The target is a bacterial DUF4387 domain-containing protein.

Target sequence: MKYKLIDVASVIRSKNSGPYELTFDVIFKDFDMYNKVKAAKAIDEKAFCRLYNIPESDIIKLVYFDPAKAVKVTIVRPIPSGALGETDVYGAQQHAPLMKYEFEL

Starting nanobody, numbered sequentially along the chain: QVQLVESGGGLVQAGGSLRLSCAASGIDDSIDVLGWYRQAPGKERELVAGILLDYGIPYYADSVKGRFTISRDNAKNTVYLQMNSLKPEDTAVYYCAAINILPPDKDYWGQGTQVTVSS

In silico complex, binder last:
Amino acid sequence: MKYKLIDVASVIRSKNSGPYELTFDVIFKDFDMYNKVKAAKAIDEKAFCRLYNIPESDIIKLVYFDPAKAVKVTIVRPIPSGALGETDVYGAQQHAPLMKYEFEL
Amino acid sequence: QVQLVESGGGLVQAGGSLRLSCAASGIDDSIDVLGWYRQAPGKERELVAGILLDYGIPYYADSVKGRFTISRDNAKNTVYLQMNSLKPEDTAVYYCAAINILPPDKDYWGQGTQVTVSS
Repeated sequence: MKYKLIDVASVIRSKNSGPYELTFDVIFKDFDMYNKVKAAKAIDEKAFCRLYNIPESDIIKLVYFDPAKAVKVTIVRPIPSGALGETDVYGAQQHAPLMKYEFEL
Repeated sequence: QVQLVESGGGLVQAGGSLRLSCAASGIDDSIDVLGWYRQAPGKERELVAGILLDYGIPYYADSVKGRFTISRDNAKNTVYLQMNSLKPEDTAVYYCAAINILPPDKDYWGQGTQVTVSS
């Protein structure tokens, strides 16, 4: 079964967690899908590396938080906040690649 | 510095209601959740309810769903737990918690407030 993250998540959001760090939150609509995603590790470090074209060493932390059906991920920010060429100073729009994520269970 | 002060605990008969309050101060952007845990004698501390601060989304332990409601007053930085249809098994010390989901940051705990439900 192939799933689109945008169809099964109620929240997909990014924000700065420092000048060189970007944090993402994914909150699932229900526990059934959350538990399947967690068991399969359908969202893992490798998925973020592919989505954001970064090495695994840039994945600072990835946590499944069961009570809220949430996955929280912090990565090294590809373009530092305030750097030349930055268009999203607060990091609020960096979740676009994650919104397009698809996975199989 | 995060400080959490619980109030509203007490003795109540089964089927009754109580409302717990947690006054929070010193909350910064690293704190993801304000919530409630409880610990009965001889048992481990367990989740009751929480609110994801960034989203206002509540979550509950299965044992309290439909009976307990967590809410937040942003203006006062206060979190409430409305406990209805109380059962003797709800008897515990209730702790307010401020949780950082991404370790190694430490969680913060209040002093606890006793809730006793008599049959």

All structures and binding effects here are computed predictions, not measurements.

## Round 1

Q: The nanobody's Leu52 (CDR2) touches target Ala68, and its Ile101 (CDR3) packs against target Val63, Phe65 and Lys72. What do L52I and I101Y do together?

A: Predicted affinity falls sharply, so the starting design remains the baseline. Ile52 keeps Ala68, but Tyr101 loses Val63 and binder Pro103 leaves target Lys61. A bulky ring may displace CDR3, though neither mutation is tested alone.

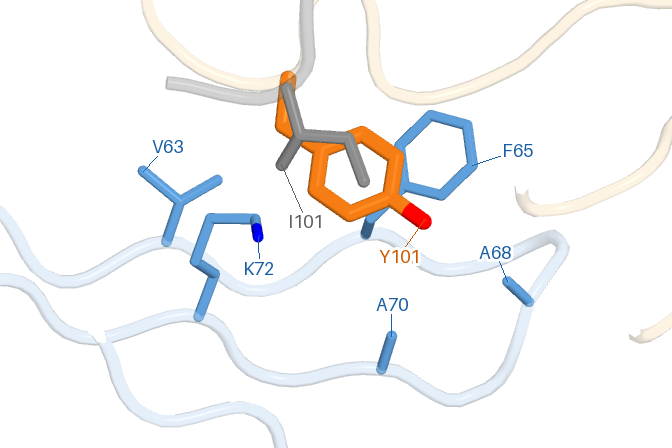
I101Y near target Val63, Phe65 and Lys72, with the old side chain gray, the new one orange and target residues blue. Only one of the repeated predictions is pictured each time, with dashes for its possible hydrogen bonds; a bond that most other predictions lack is treated as absent in the text.

## Round 2

Q: Binder Tyr59 (CDR2) lies against target Phe65, Pro67 and Ala68. What if Y59W is paired with I101V, which shortens the isoleucine touching target Val63?

A: Again predicted affinity falls steeply. Trp59 keeps all three partners, while Val101 loses Val63 and binder Pro103 loses target Lys61. Isoleucine's shape may matter at 101, but the tryptophan could also be responsible.

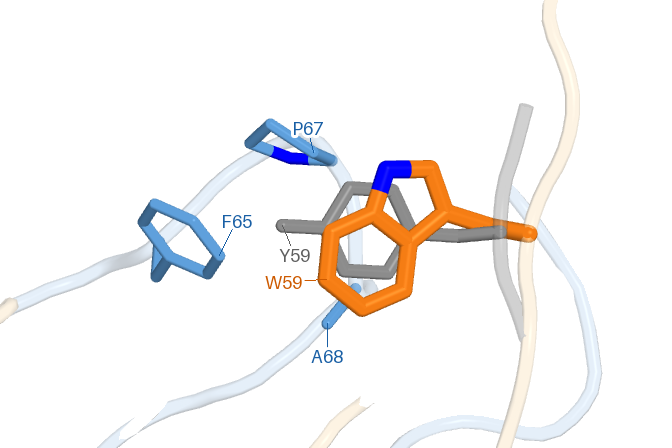
Y59W beside target Phe65, Pro67 and Ala68.

## Round 3

Q: How does Y59D fare, putting a charge where tyrosine meets target Phe65, Pro67 and Ala68?

A: Predicted affinity falls a long way, and the nanobody can no longer be placed reliably. A short carboxylate probably suits this nonpolar patch poorly.

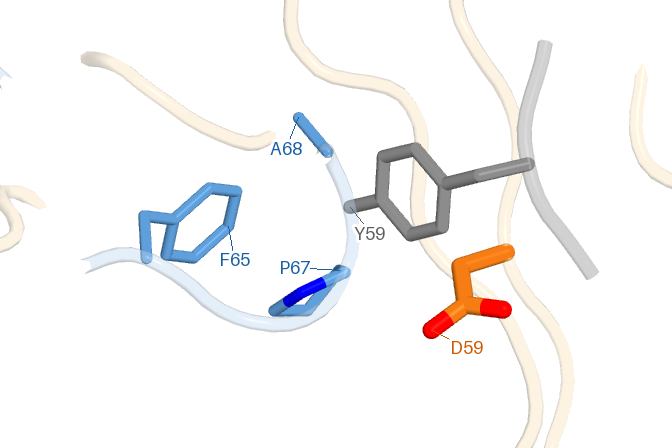
Y59D with target Phe65, Pro67 and Ala68.

## Round 4

Q: Binder Asn100 and Asp105, both in CDR3, have no consistent target contact. What follows from N100H with D105E?

A: Predicted affinity rises, and this pair enters the baseline. His100 still has no steady partner, Glu105 grazes target Lys61, and binder Pro103 trades packing on that lysine for a backbone hydrogen bond. The loop may sit better, though neither mutation can be credited alone.

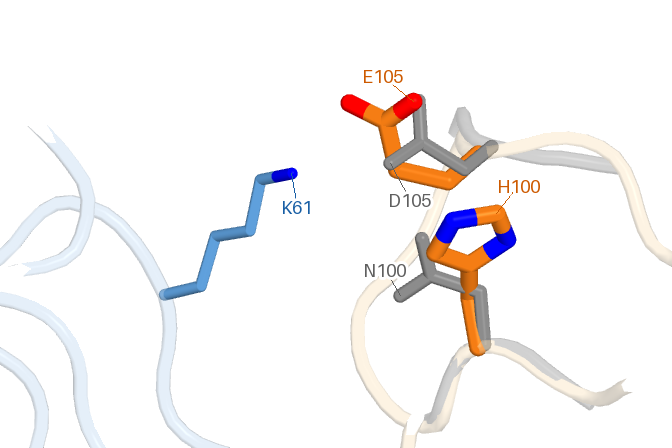
D105E and N100H, with target Lys61.

## Round 5

Q: Binder Ile31 (CDR1) makes no lasting contact either. Does the smaller, polar side chain of I31T matter?

A: Predicted affinity holds about level, and the baseline stands. Thr31 also stays off the target. Binder Ile99 gains target Phe65 while binder Pro103 loses target Val63, shifts that may cancel.

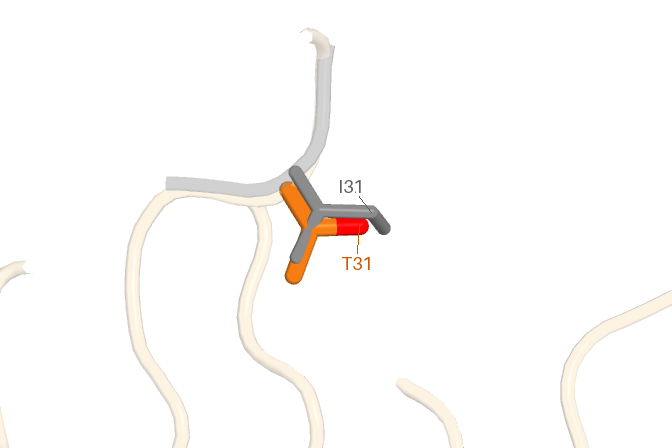
I31T, with no target residue near enough to draw.

## Round 6

Q: In the baseline, binder Leu52 contacts target Ile27 and Ala68. What does L52Y bring?

A: Predicted affinity falls. Yet Tyr52 keeps both contacts, packs against target Asp25, and hydrogen bonds to Asp25 and target Lys72. Those bonds may not repay the cost of crowding the site and stripping water from charged groups.

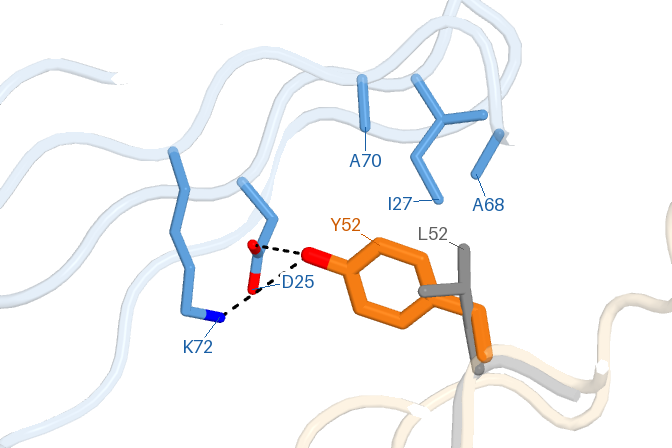
L52Y among target Asp25, Ile27, Ala68 and Lys72.

## Round 7

Q: Binder Val33 (CDR1) touches target Phe65, as does Tyr59. What happens when V33I and Y59W enlarge both?

A: The fall in predicted affinity is large. Both residues keep their partners, so the contacts do not explain it. Crowding around Phe65 is possible, from either mutation or both.

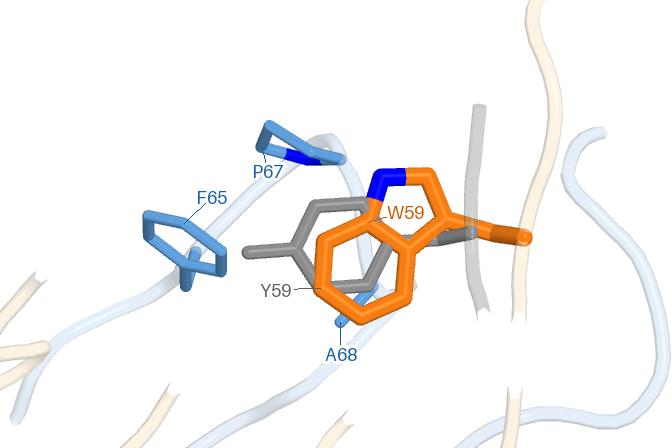
Y59W against target Phe65, Pro67 and Ala68.

## Round 8

Q: Binder Ile57 (CDR2) brushes target Val11 and Ile27, while Tyr59 covers target Phe65, Pro67 and Ala68. How do I57N and Y59K fare?

A: Predicted affinity falls sharply, with no dependable binding arrangement. Both mutations bring polar groups to nonpolar surfaces. Charge at 59 could suffice, as with aspartate, but the effects are not separated.

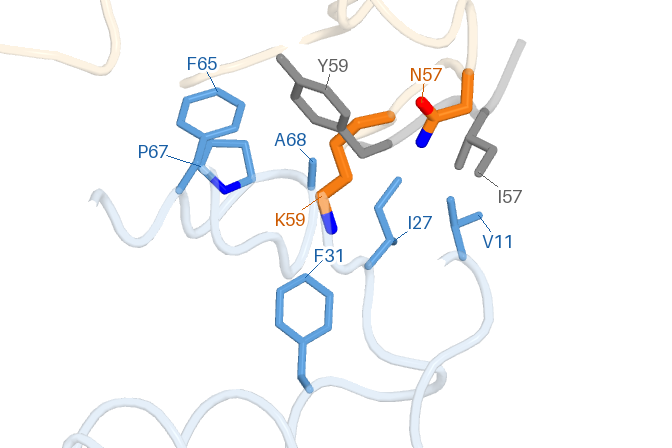
Y59K and I57N, with target Val11, Ile27, Phe65, Pro67 and Ala68.

## Round 9

Q: With Y59V, a small hydrophobic side chain replaces the ring on target Phe65, Pro67 and Ala68. What results?

A: A steep fall in predicted affinity. Val59 reaches only Ala68, suggesting that this patch needs breadth as well as nonpolar character.

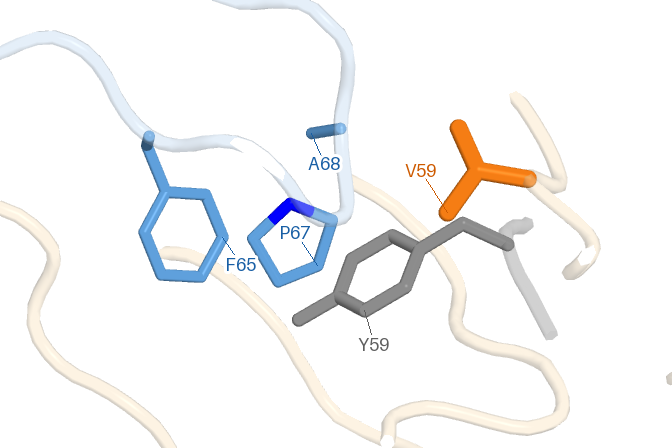
Y59V facing target Phe65, Pro67 and Ala68.

## Round 10

Q: Binder Pro104 (CDR3) only skims target Lys61. What comes of exchanging its rigid ring through P104I?

A: Predicted affinity is essentially unchanged, so proline stays. Ile104 likewise skims Lys61, probably too peripheral to matter. Binder Pro103 swaps its hydrogen bond to Lys61 for packing and loses target Val63, while binder Leu52 loses target Ile27.

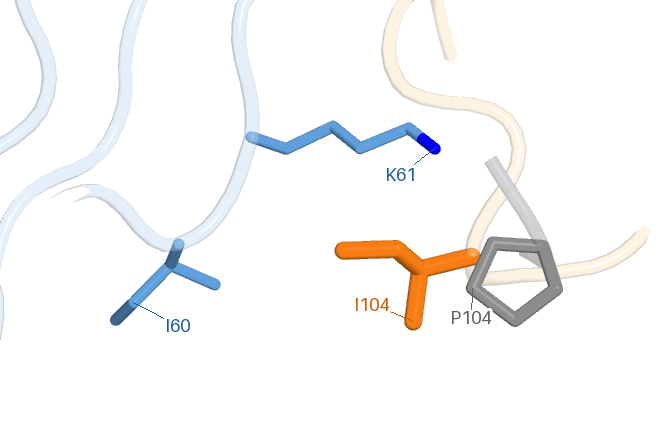
P104I near target Ile60 and Lys61.

## Round 11

Q: What does V33A do, trimming the valine that rests on target Phe65?

A: Predicted affinity rises, and Ala33 joins the baseline. Alanine has no steady target contact, and binder Leu52 loses target Ile27, so the contacts offer no explanation. Less bulk may let neighboring residues settle around Phe65.

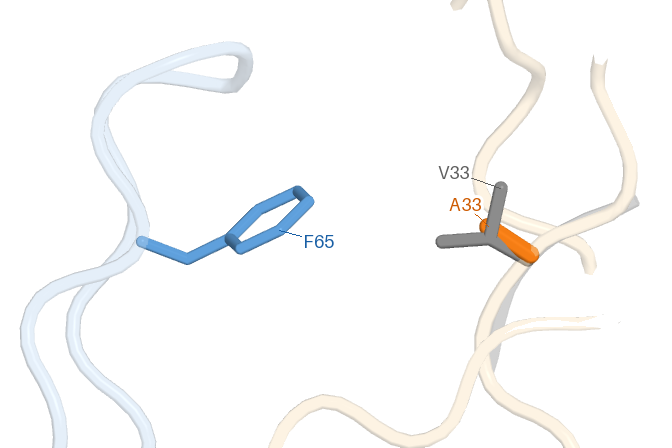
V33A beside target Phe65.

## Round 12

Q: Binder Leu53 (CDR2) has no regular partner on the target. Does its isomer, through L53I, make a difference?

A: Predicted affinity stays much the same, and leucine is kept. Ile53 finds no partner either, which probably explains the indifference.

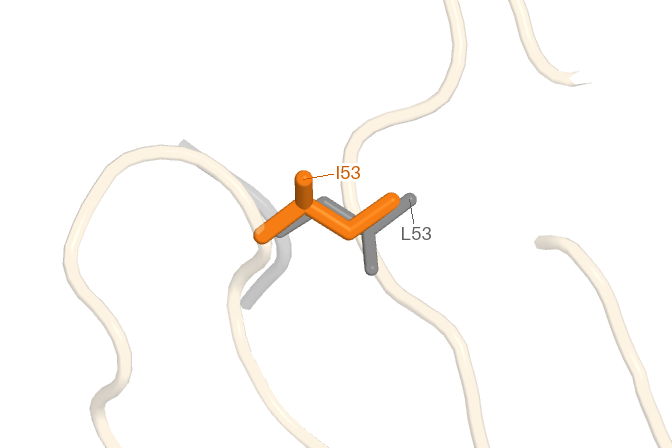
L53I, with no target residue within drawing range.

## Round 13

Q: Binder Leu102 (CDR3) packs against target Val63 and Lys72, and Tyr59 against target Phe65, Pro67 and Ala68. What about Y59L with L102F?

A: Predicted affinity falls heavily. Leu59 loses Phe65. The new Phe102 keeps Val63 but exchanges Lys72 for target Lys61 and Thr74, and binder Pro103 loses its hydrogen bond to Lys61. Either disturbance could be costly.

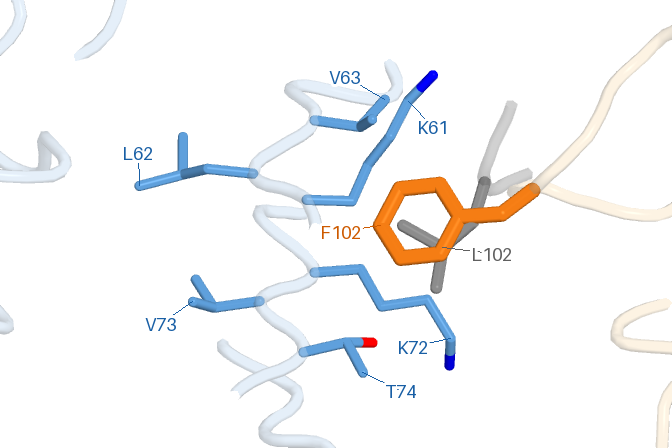
L102F among target Lys61, Val63, Lys72 and Thr74.

## Round 14

Q: What does Y59L do alone, replacing the tyrosine on target Phe65, Pro67 and Ala68?

A: Predicted affinity still falls sharply, so the previous loss need not come from L102F. Leu59 holds Pro67 and Ala68 but misses Phe65, suggesting that aromatic contact is part of tyrosine's value.

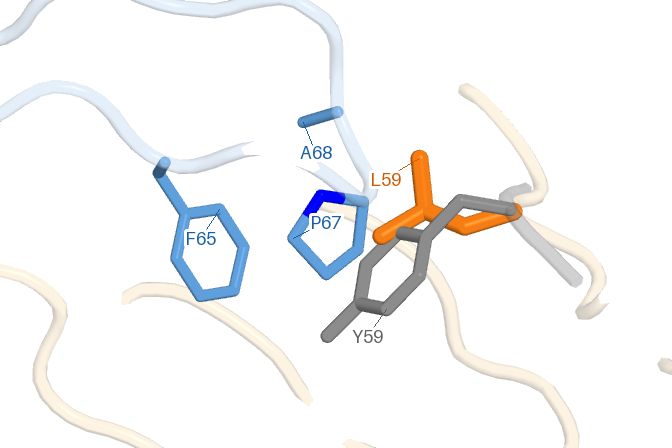
Y59L alongside target Phe65, Pro67 and Ala68.

## Round 15

Q: Binder Pro103 packs on target Lys61 and hydrogen bonds to it through the backbone. How does P103Y fare?

A: Predicted affinity rises, and the baseline takes on Tyr103. It packs against Lys61, while the backbone hydrogen bond now comes from binder Leu102. The ring may cover lysine's long hydrocarbon stem well, and removing proline may let the loop adjust.

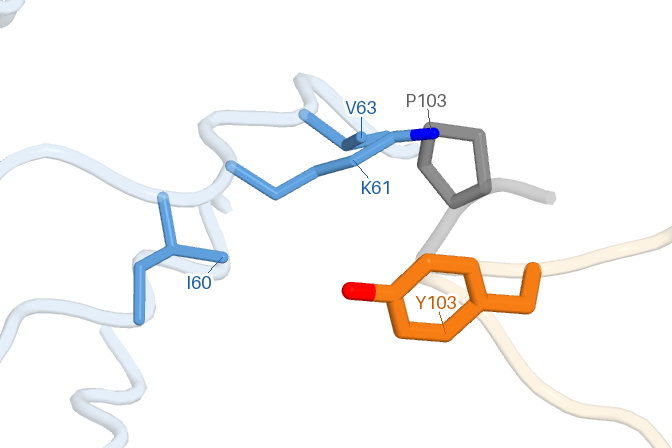
P103Y near target Ile60, Lys61 and Val63.

## Round 16

Q: Binder Asp54 (CDR2) forms a salt bridge with target Lys15 but sits near like-charged target Asp25. What if D54Y accompanies Y59L, which removes the ring on target Phe65?

A: Predicted affinity falls. Tyr54 gives up both charge interactions to pack on and hydrogen bond with target Arg13. Leu59 again misses Phe65, binder Asp32 loses packing on target Lys72, and binder Ile101 loses target Val63. The fall is milder than with Y59L alone, so D54Y might compensate, but the baselines differ.

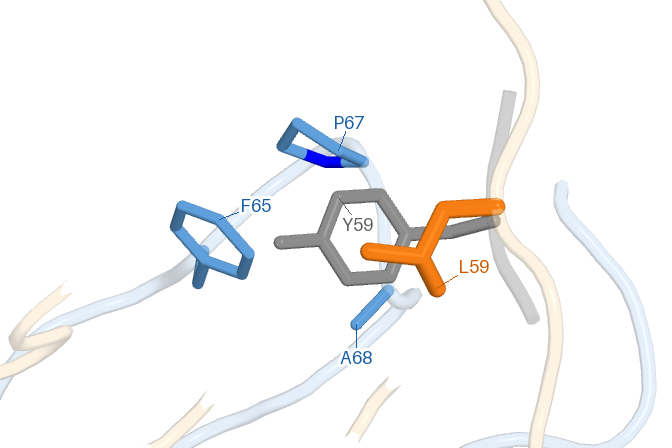
Y59L with target Phe65, Pro67 and Ala68.

## What the target wants

The best design carries V33A, N100H, P103Y and D105E. Its predicted affinity is far above the start's, and its interface is modelled with confidence.

Final sequence: QVQLVESGGGLVQAGGSLRLSCAASGIDDSIDALGWYRQAPGKERELVAGILLDYGIPYYADSVKGRFTISRDNAKNTVYLQMNSLKPEDTAVYYCAAIHILYPEKDYWGQGTQVTVSS

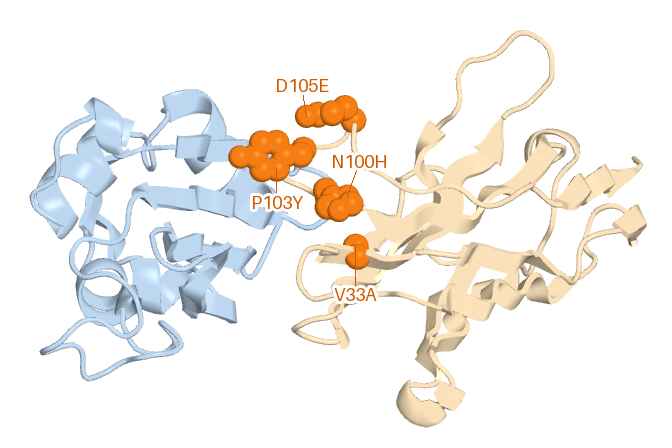
The final complex, with the target pale blue, the binder pale orange and side chains that differ from the start as orange spheres.

The predictions favor tyrosine at binder position 59, spanning target Phe65, Pro67 and Ala68, with binder Leu47 and Leu52 touching the last two respectively. In CDR3, they favor keeping aliphatic Ile101 and Leu102 against target Val63 and Lys72, although these were only mutated in pairs with other positions. Target Lys61 suits a tyrosine at 103 and a backbone hydrogen bond. Small alanine is preferred at 33, and His100 with Glu105 as a pair.

Binder Tyr55 packs on target Val11, Arg13, Asp25 and Ile27 and hydrogen bonds to Asp25, while binder Asp32 and Asp54 form salt bridges with target Lys72 and Lys15. None was mutated alone, so their worth is inferred from contacts. Binder positions 31, 53 and 104 tolerate the mutations tried.

The predictions disfavor charged or aliphatic side chains at 59 and tyrosine at 52. Tryptophan at 59 also fares poorly in both combinations tried. Across this surface, a close fit appears to matter more than added bulk or extra contacts.